# A nanobody against a Pseudomonas CdiI immunity protein

The surface covered by this nanobody was a stretch of helix and neighbouring loops, rich in acidic side chains with a few aromatic and aliphatic ones among them. It belonged to a CdiI immunity protein domain-containing protein from Pseudomonas. All structures and effects on binding described here came from computation, not experiment.

Target sequence: MKLTPELSILRSLLFTYSIENYDDPERERFIASKNINNETELADLFEKLTKPEFLSYKLEIQQWHIETLQHYLNTDENFNSVFYLLDTYFDDEITDHRQFMSVLLRCLQNYTTEATTSK

Starting nanobody: QVQLVESGGGLVQAGDSLRLSCAASGRTSGILAMGWFRQALGKEREFVAVISVVRGKTYYTDSVKGRFTISRDNAKNTVYLQMNSLKPEDTAVYYCARGLNPRRLIRGGTSPKIYWGQGTQVTVSS

The two are predicted to dock like this:
């Protein structure tokens, strides 16, 4: 397998929230309406805006994201390189990058489980 | 296009109040914060107060906390600055601004999507 853990794919996945994304006032207001430091509200964001893109990837690529998150969360990685140049519509500063990524991991794992049990 | 029309400036005495208004029109995408900045003679423009368009959270520079209140009328797309207990140090040209979000608007700098009004003079005599 040639896919090894890679932080840059997480940055690409989070592009949905970027100010560089196409103009969409409704999406922008929805992103700004959530407290991204609250796990439930953050999961709501991922469900609406990240889940469709993630599930459009081939299964190998979906697993690559999950394995990347699992790998770096098992180290002392702070994910600064993912967020450094990622300007977003979030209304709040992210206070804990690792907590943000832990919520993302949990959500992505749930999405793959849902997809494999549905027809 | 974004257009910002300011009003409410003037000459007052220390201790007086003034209310500034800024009506905004045009594009709404990428513009989720509004606020007020000021520039005193010989000084750099500084952040005064900012409000989040969506959540209504407010931010103030330390020197105006407790005296100034920012508010917004979403229906009219208008932001207000109520300035109480005015001091000579508050004398400045006050600028209405719209920006991406509160953090970017407050930080300012080289952010490409900050839109400025023409400014309104506030003069507080001692």
């Amino acid at each position: 397998m040639k896919l090894t853990p890679e932080l840059s794919i997480l940055r690409s996945l989070l592009f949905t929230y970027s100010i560089e994304n196409y103009d969409d006032p409704e999406r922008e207001r929805f992103i700004a309406s959530k407290n991204i430091n609250n796990e439930t509200e953050l999961a709501d964001l991922f469900e609406k805006l990240t889940k469709p893109e993630f599930l459009s990837y081939k299964l190998e690529i979906q697993q690559w994201h999950i394995e990347t998150l699992q790998h770096y969360l098992n180290t002392d990685e702070n994910f600064n390189s993912v967020f450094y140049l990622l300007d977003t519509y979030f209304d709040d500063e992210i206070t804990d990058h690792r907590q943000f990524m832990s919520v993302l991991l949990r959500c992505l794992q749930n999405y793959t489980t849902e997809a494999t049990t549905s027809k | 296009q974004v257009q910002l029309v300011e009003s409410g400036g003037g000459l007052v005495q220390a201790g007086d109040s003034l209310r500034l208004s800024c009506a905004a029109s045009g594009r709404t995408s990428g513009i989720l914060a509004m606020g007020w900045f000021r520039q005193a003679l010989g000084k750099e423009r500084e952040f005064v107060a900012v409000i989040s368009v969506v959540r209504g959270k407010t931010y103030y520079t330390d020197s105006v906390k407790g005296r100034f209140t920012i508010s917004r009328d979403n229906a009219k797309n208008t932001v207000y600055l109520q300035m109480n207990s005015l001091k000579p140090e508050d004398t400045a040209v006050y600028y209405c601004a719209r920006g991406l979000n509160p953090r970017r608007l407050i930080r300012g700098g080289t952010s490409p999507k900050i839109y400025w009004g023409q400014g309104t003079q506030v003069t507080v005599s001692s």

Numbering runs sequentially along each chain, not by an antibody scheme. Every mutation was in the nanobody, and each mutant was compared with the baseline, the best design up to that point. The starting design could not be placed reliably on the target.

## Leu100→Asp

Leu100→Asp in CDR3 left computed binding about the same. It exchanged a hydrophobic side chain for a negative charge, but neither version had a dependable pose from which to read contacts.

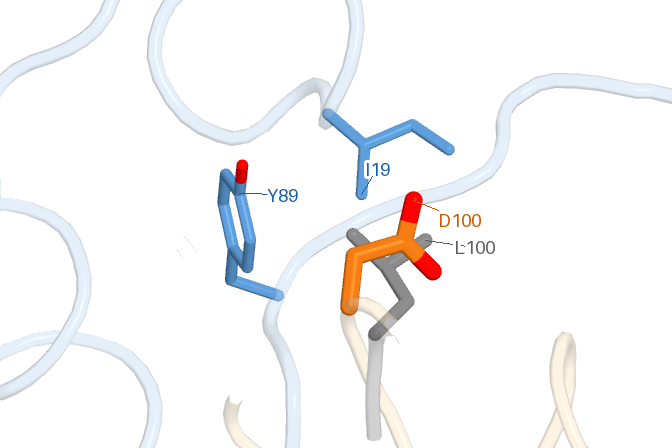
Leu100→Asp near target Ile19 and Tyr89, with the old side chain gray, the new one orange and target residues blue. These views use one predicted model apiece and draw its polar contacts as dashes; some don't hold up in repeat predictions, and the text doesn't count them.

## Arg55→Met

With Arg55→Met in CDR2, computed binding went down. The pose remained uncertain, though losing a positive charge could plausibly hurt against an acidic surface.

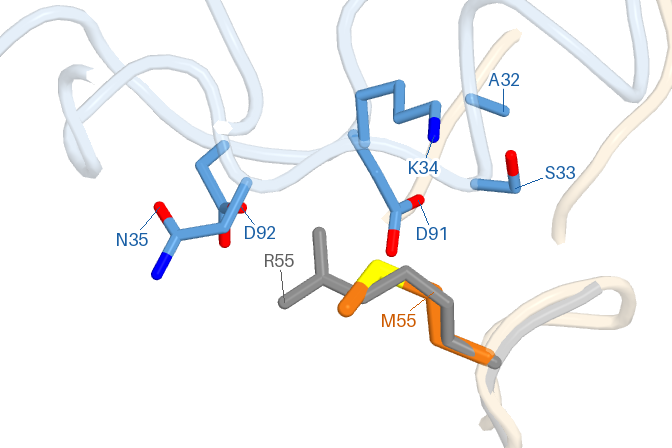
Arg55→Met with target Ser33, Asp91 and Asp92.

## Arg55→Phe

Arg55→Phe was expected to reduce affinity. An aromatic ring apparently could not replace the charge either, although there was again no reliable pose.

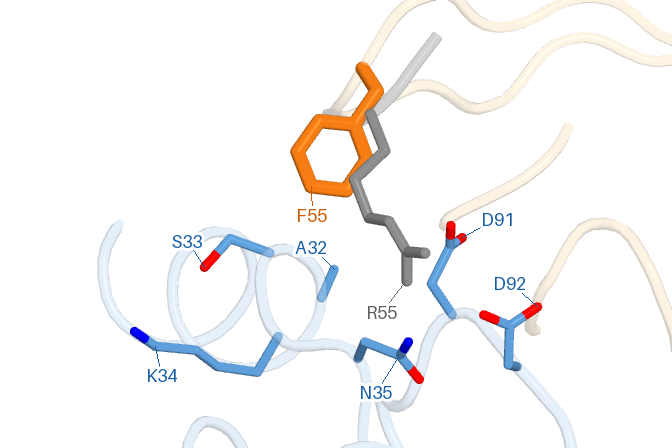
Arg55→Phe near target Ala32, Asp91 and Asp92.

## Arg55→His

The Arg55→His mutant was less likely to bind, by the model, and its placement was unresolved. Histidine is shorter than arginine and mostly neutral, so all three replacements fitted a preference for a long cation. Arg55 stayed.

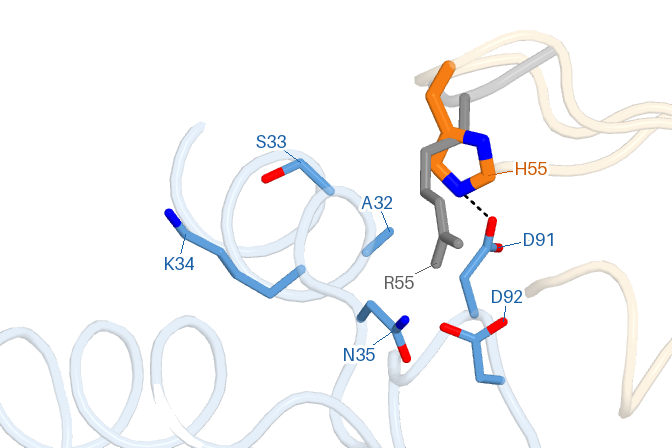
Arg55→His beside target Lys34, Asp91 and Asp92.

## Tyr59→Phe

Tyr59→Phe made no appreciable difference to predicted affinity. Removing this CDR2 hydroxyl did not settle the binding mode.

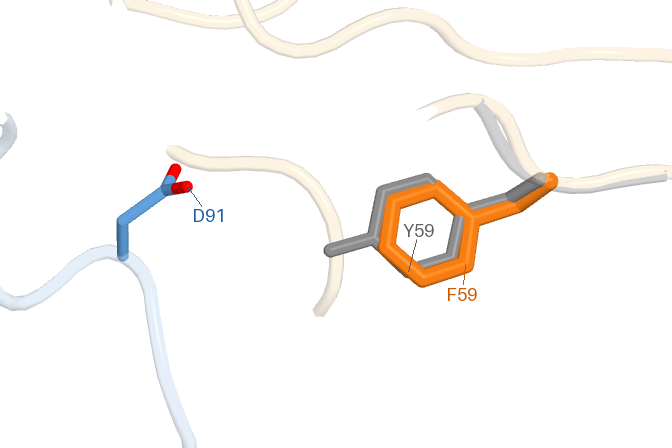
Tyr59→Phe and target Asp91.

## Ser52→Thr

Computed binding held roughly steady with Ser52→Thr. This CDR2 mutation kept the hydroxyl and added a methyl group, and the complex remained ill-defined.

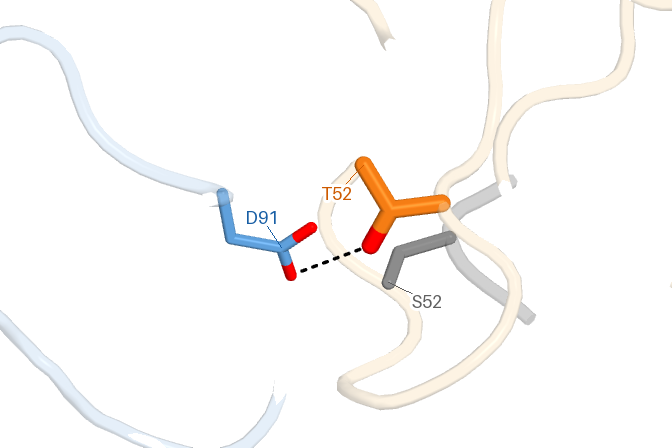
Ser52→Thr and target Asp91.

## Asn101→Phe

Asn101→Phe was expected to give a weaker binder. A CDR3 amide became a bulky ring, but no trustworthy contacts were available to explain the loss. The starting design remained the baseline.

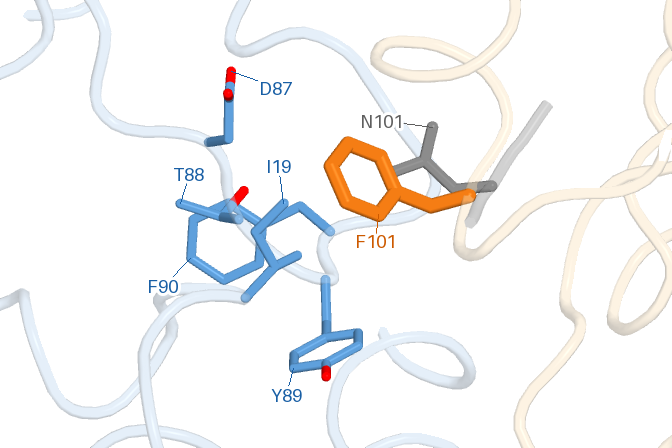
Asn101→Phe with target Thr88, Tyr89 and Phe90.

## Leu32→Trp + Arg103→His

Leu32→Trp + Arg103→His was expected to enhance affinity greatly, and became the baseline. The nanobody now had a well-defined pose. In CDR1, Trp32 lay against target Pro25, Glu28, Arg29 and Tyr89 and hydrogen-bonded to Glu28. In CDR3, His103 rested against target Glu93.

An indole suits such a site because it offers a broad face for packing and an NH for an acidic partner. The two mutations arrived together, however, so neither could take the credit alone.

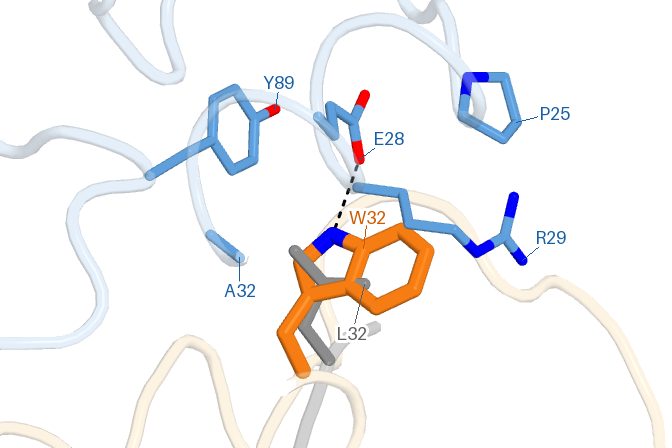
Leu32→Trp among target Pro25, Glu28, Arg29 and Tyr89.

## Ser29→Thr

Computed binding fell sharply with Ser29→Thr. In CDR1, the serine had sat against target Asp23 and hydrogen-bonded to Asp23 and Glu28, whereas threonine only contacted Pro25. Nanobody Arg27 also lost its salt bridge to Asp23, and Arg55 left target Ala32. Since the hydroxyl was still present, the added methyl probably kept it from fitting between the acids.

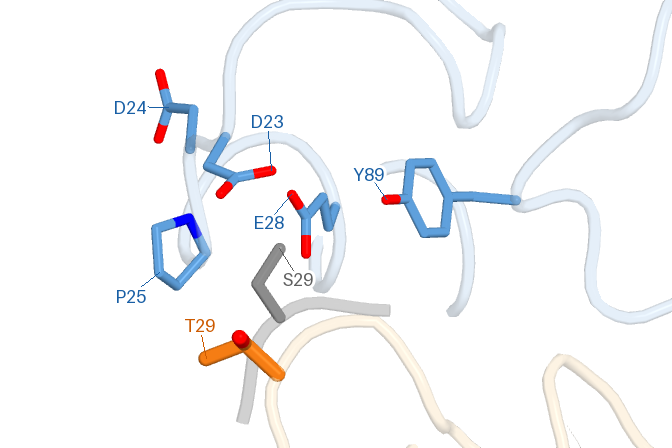
Ser29→Thr with target Asp23, Pro25 and Glu28.

## Arg104→Tyr

Arg104→Tyr in CDR3 left predicted affinity essentially unchanged and was not kept. The arginine had formed a salt bridge with target Asp87, while the tyrosine found no stable partner. Nanobody Arg107 gained a salt bridge to Glu93, which may have compensated.

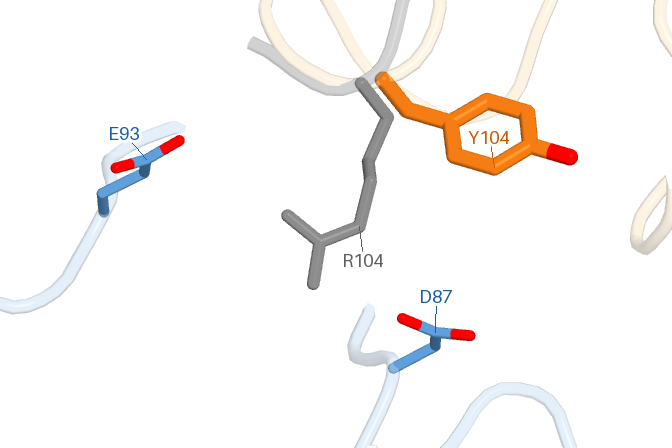
Arg104→Tyr with target Asp87 and Glu93.

## Ser29→Phe

The Ser29→Phe mutant was expected to be a weaker binder. Its ring lay against target Asp23 and Pro25 but could not replace the serine's hydrogen bonds. Trp32 lost its bond to Glu28 while reaching target Ala32, and Arg55 lost contact with that alanine. The extra packing, even with an Arg107 salt bridge to Glu93, apparently did not repay the lost polar contacts.

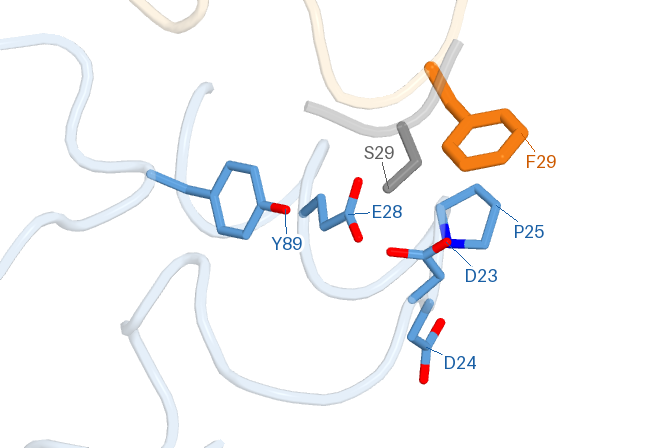
Ser29→Phe beside target Asp23, Pro25 and Glu28.

## Pro102→Thr

Computed binding went up with Pro102→Thr in CDR3, and this mutant became the baseline. Proline had rested against target Asp91, which threonine only grazed. Arg55 shifted from target Ala32 to Lys34, and nanobody Asn101 lost a hydrogen bond to the Thr88 backbone.

These contacts did not explain the gain. Replacing proline frees a backbone NH and loosens the loop, which might have helped beside an aspartate.

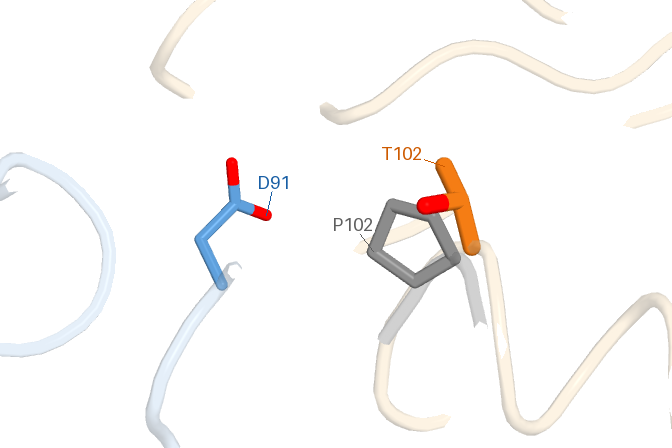
Pro102→Thr and target Asp91.

## Ser29→Glu

Ser29→Glu was expected to reduce affinity. Glutamate kept the serine's contact with target Pro25 but lost the hydrogen bonds to Asp23 and Glu28, and Trp32 lost its own bond to Glu28. Trp32 did reach target Ala32, while Asn101 and Thr102 gained contacts with Asp91.

Charge repulsion may have contributed, but threonine and phenylalanine had also lowered computed binding. Their shared problem was probably being larger than serine.

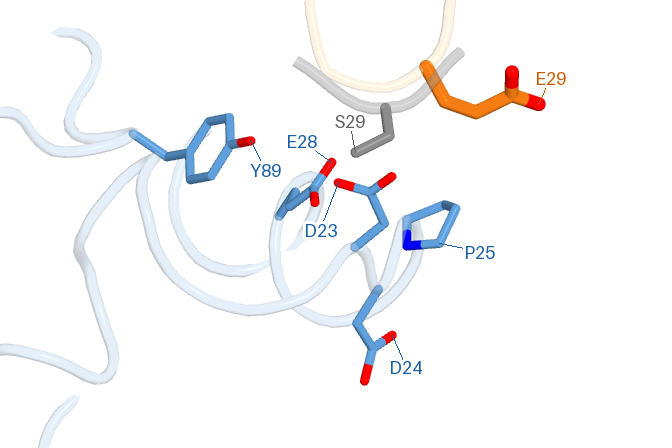
Ser29→Glu near target Asp23, Pro25 and Glu28.

## Ser52→Val

Ser52→Val made the nanobody far less likely to bind, by the model. The serine had only brushed target Asp91, yet with valine the defined pose was lost, so direct contacts offered little explanation. The similarly shaped threonine had been neutral, hinting that the hydroxyl mattered, though that comparison came from a design with no settled pose.

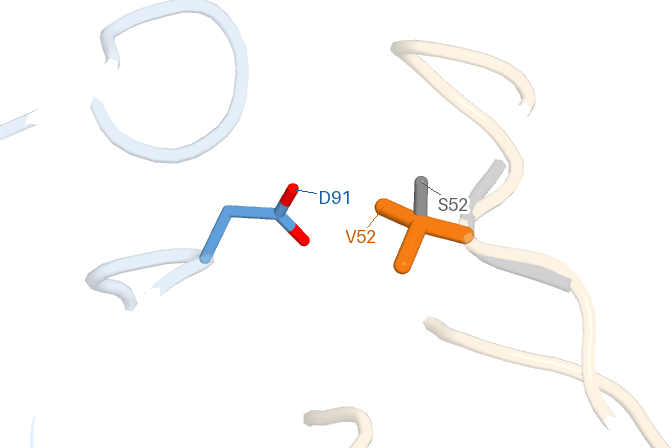
Ser52→Val laid onto the earlier design's pose, with target Asp91.

## Leu100→Tyr

Leu100→Tyr was expected to enhance affinity and was carried forward. Tyrosine retained the leucine's packing against target Ile19 and Tyr89, and extended to Asp87 with a hydrogen bond. A ring tipped with a hydroxyl seemed well matched to this hydrophobic patch with an acidic edge.

Nearby, Asn101 regained its bond to the Thr88 backbone and met Phe90, and the Thr102 backbone bonded to Asp91. These gains apparently outweighed the loss of Ser29's bond to Glu28, its packing against Asp23, and Arg55's contact with Lys34.

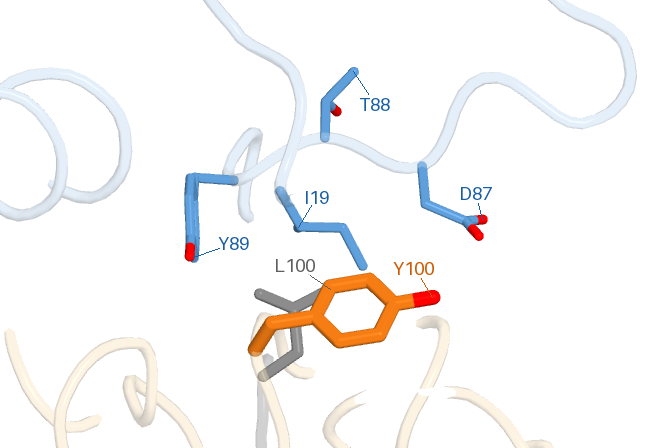
Leu100→Tyr among target Ile19, Asp87 and Tyr89.

## Trp32→Gln + Lys113→Met

Trp32→Gln + Lys113→Met was expected to give a much weaker binder. Glutamine touched only target Ala32, giving up the tryptophan's contacts with Pro25, Glu28, Arg29 and Tyr89. In CDR3, Lys113 had formed a salt bridge with target Asp23 and hydrogen bonds to Tyr89 and the Ile19 backbone. Methionine, lacking the charged amine, merely leaned against Ile19.

Asn101 also lost its packing against Phe90. Both mutations removed plausible anchors, and their costs could not be separated.

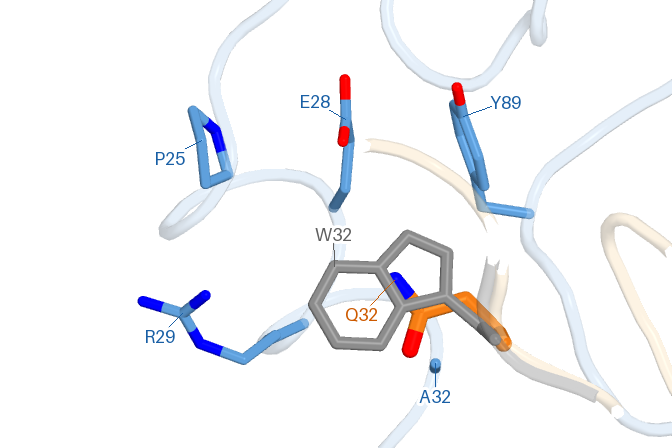
Trp32→Gln with target Pro25, Glu28, Arg29, Ala32 and Tyr89.

## Arg55→His + Tyr100→Ala

Computed binding dropped steeply with Arg55→His + Tyr100→Ala. Arg55 had contacted target Ser33 and formed salt bridges with Asp91 and Asp92, whereas histidine only touched and hydrogen-bonded to Asp91. Ala100 still met Tyr89 but could not reach Ile19 or Asp87.

Ser29 recovered its contacts with Asp23 and Glu28, and Trp32 reached target Ala32, without rescuing the mutant. Arg55→His alone had been unfavorable in the starting design, but here either mutation could have dominated.

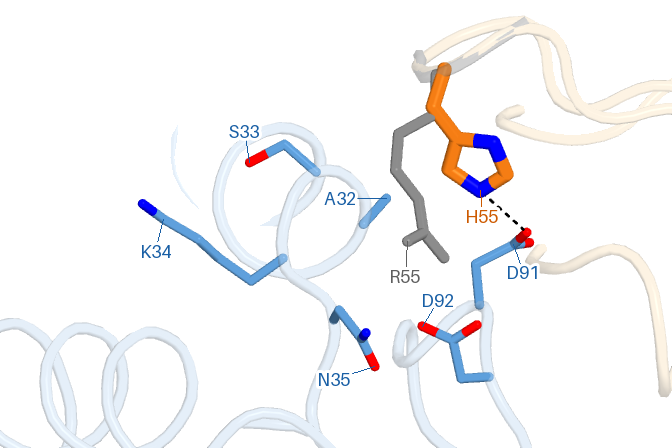
Arg55→His near target Ser33, Asp91 and Asp92.

## Ser52→Arg + Asn101→Thr

Ser52→Arg + Asn101→Thr was expected to reduce affinity greatly, and the complex could no longer be reliably placed. Ser52 had lain just at the edge of target Asp91, where arginine may have been too bulky despite its complementary charge. Asn101 had packed against Phe90 and hydrogen-bonded to the Thr88 and Phe90 backbone, an arrangement the shorter threonine might not reproduce. Neither explanation was tested separately.

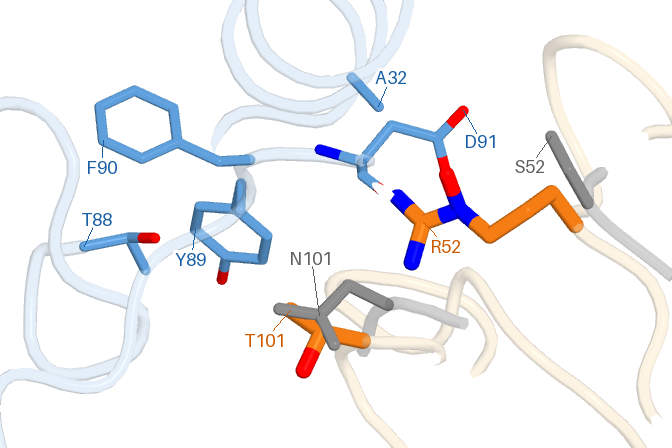
Ser52→Arg + Asn101→Thr with target Thr88, Phe90 and Asp91.

## The final design and what the target wants

The best design carried Leu32→Trp + Leu100→Tyr + Pro102→Thr + Arg103→His. It had a well-defined modelled interface and was expected to be a far stronger binder than the start.

Final nanobody: QVQLVESGGGLVQAGDSLRLSCAASGRTSGIWAMGWFRQALGKEREFVAVISVVRGKTYYTDSVKGRFTISRDNAKNTVYLQMNSLKPEDTAVYYCARGYNTHRLIRGGTSPKIYWGQGTQVTVSS

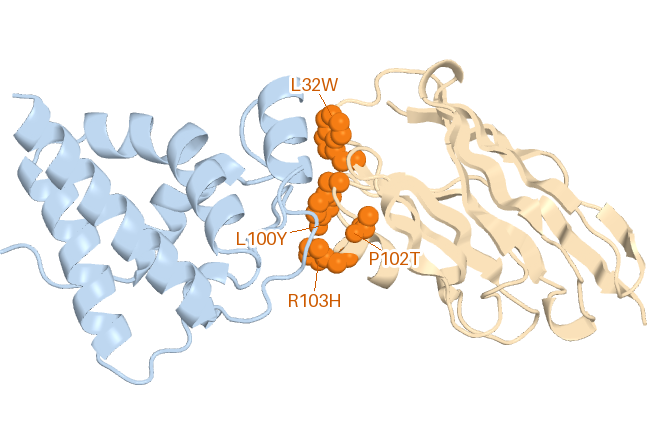
The whole final complex, with the target pale blue, the nanobody pale orange and side chains that differ from the start as orange spheres.

The predictions favored aromatic side chains that could also donate a hydrogen bond. Nanobody Trp32 covered the helix around target Pro25, Glu28 and Arg29, while Tyr100 spanned Ile19 and Asp87, and both met target Tyr89.

They also favored long cations facing the acids: nanobody Arg55 at target Asp91 and Asp92, and Lys113 at Asp23, although Lys113 was only changed as part of a pair. The Arg104 salt bridge to Asp87 appeared dispensable.

Along the target loop from Thr88 to Glu93, the preferred residues were polar. Nanobody Asn101, Thr102 and His103 all hydrogen-bonded to its backbone in the final model, and Thr102 also engaged the Asp91 side chain. Nanobody positions 29 and 52 were best left as serine.

The changes to avoid, by the model, were enlarging Ser29, making position 52 hydrophobic or bulky, removing the charge at 55, and probably replacing Asn101 or shrinking the aromatics at 32 and 100.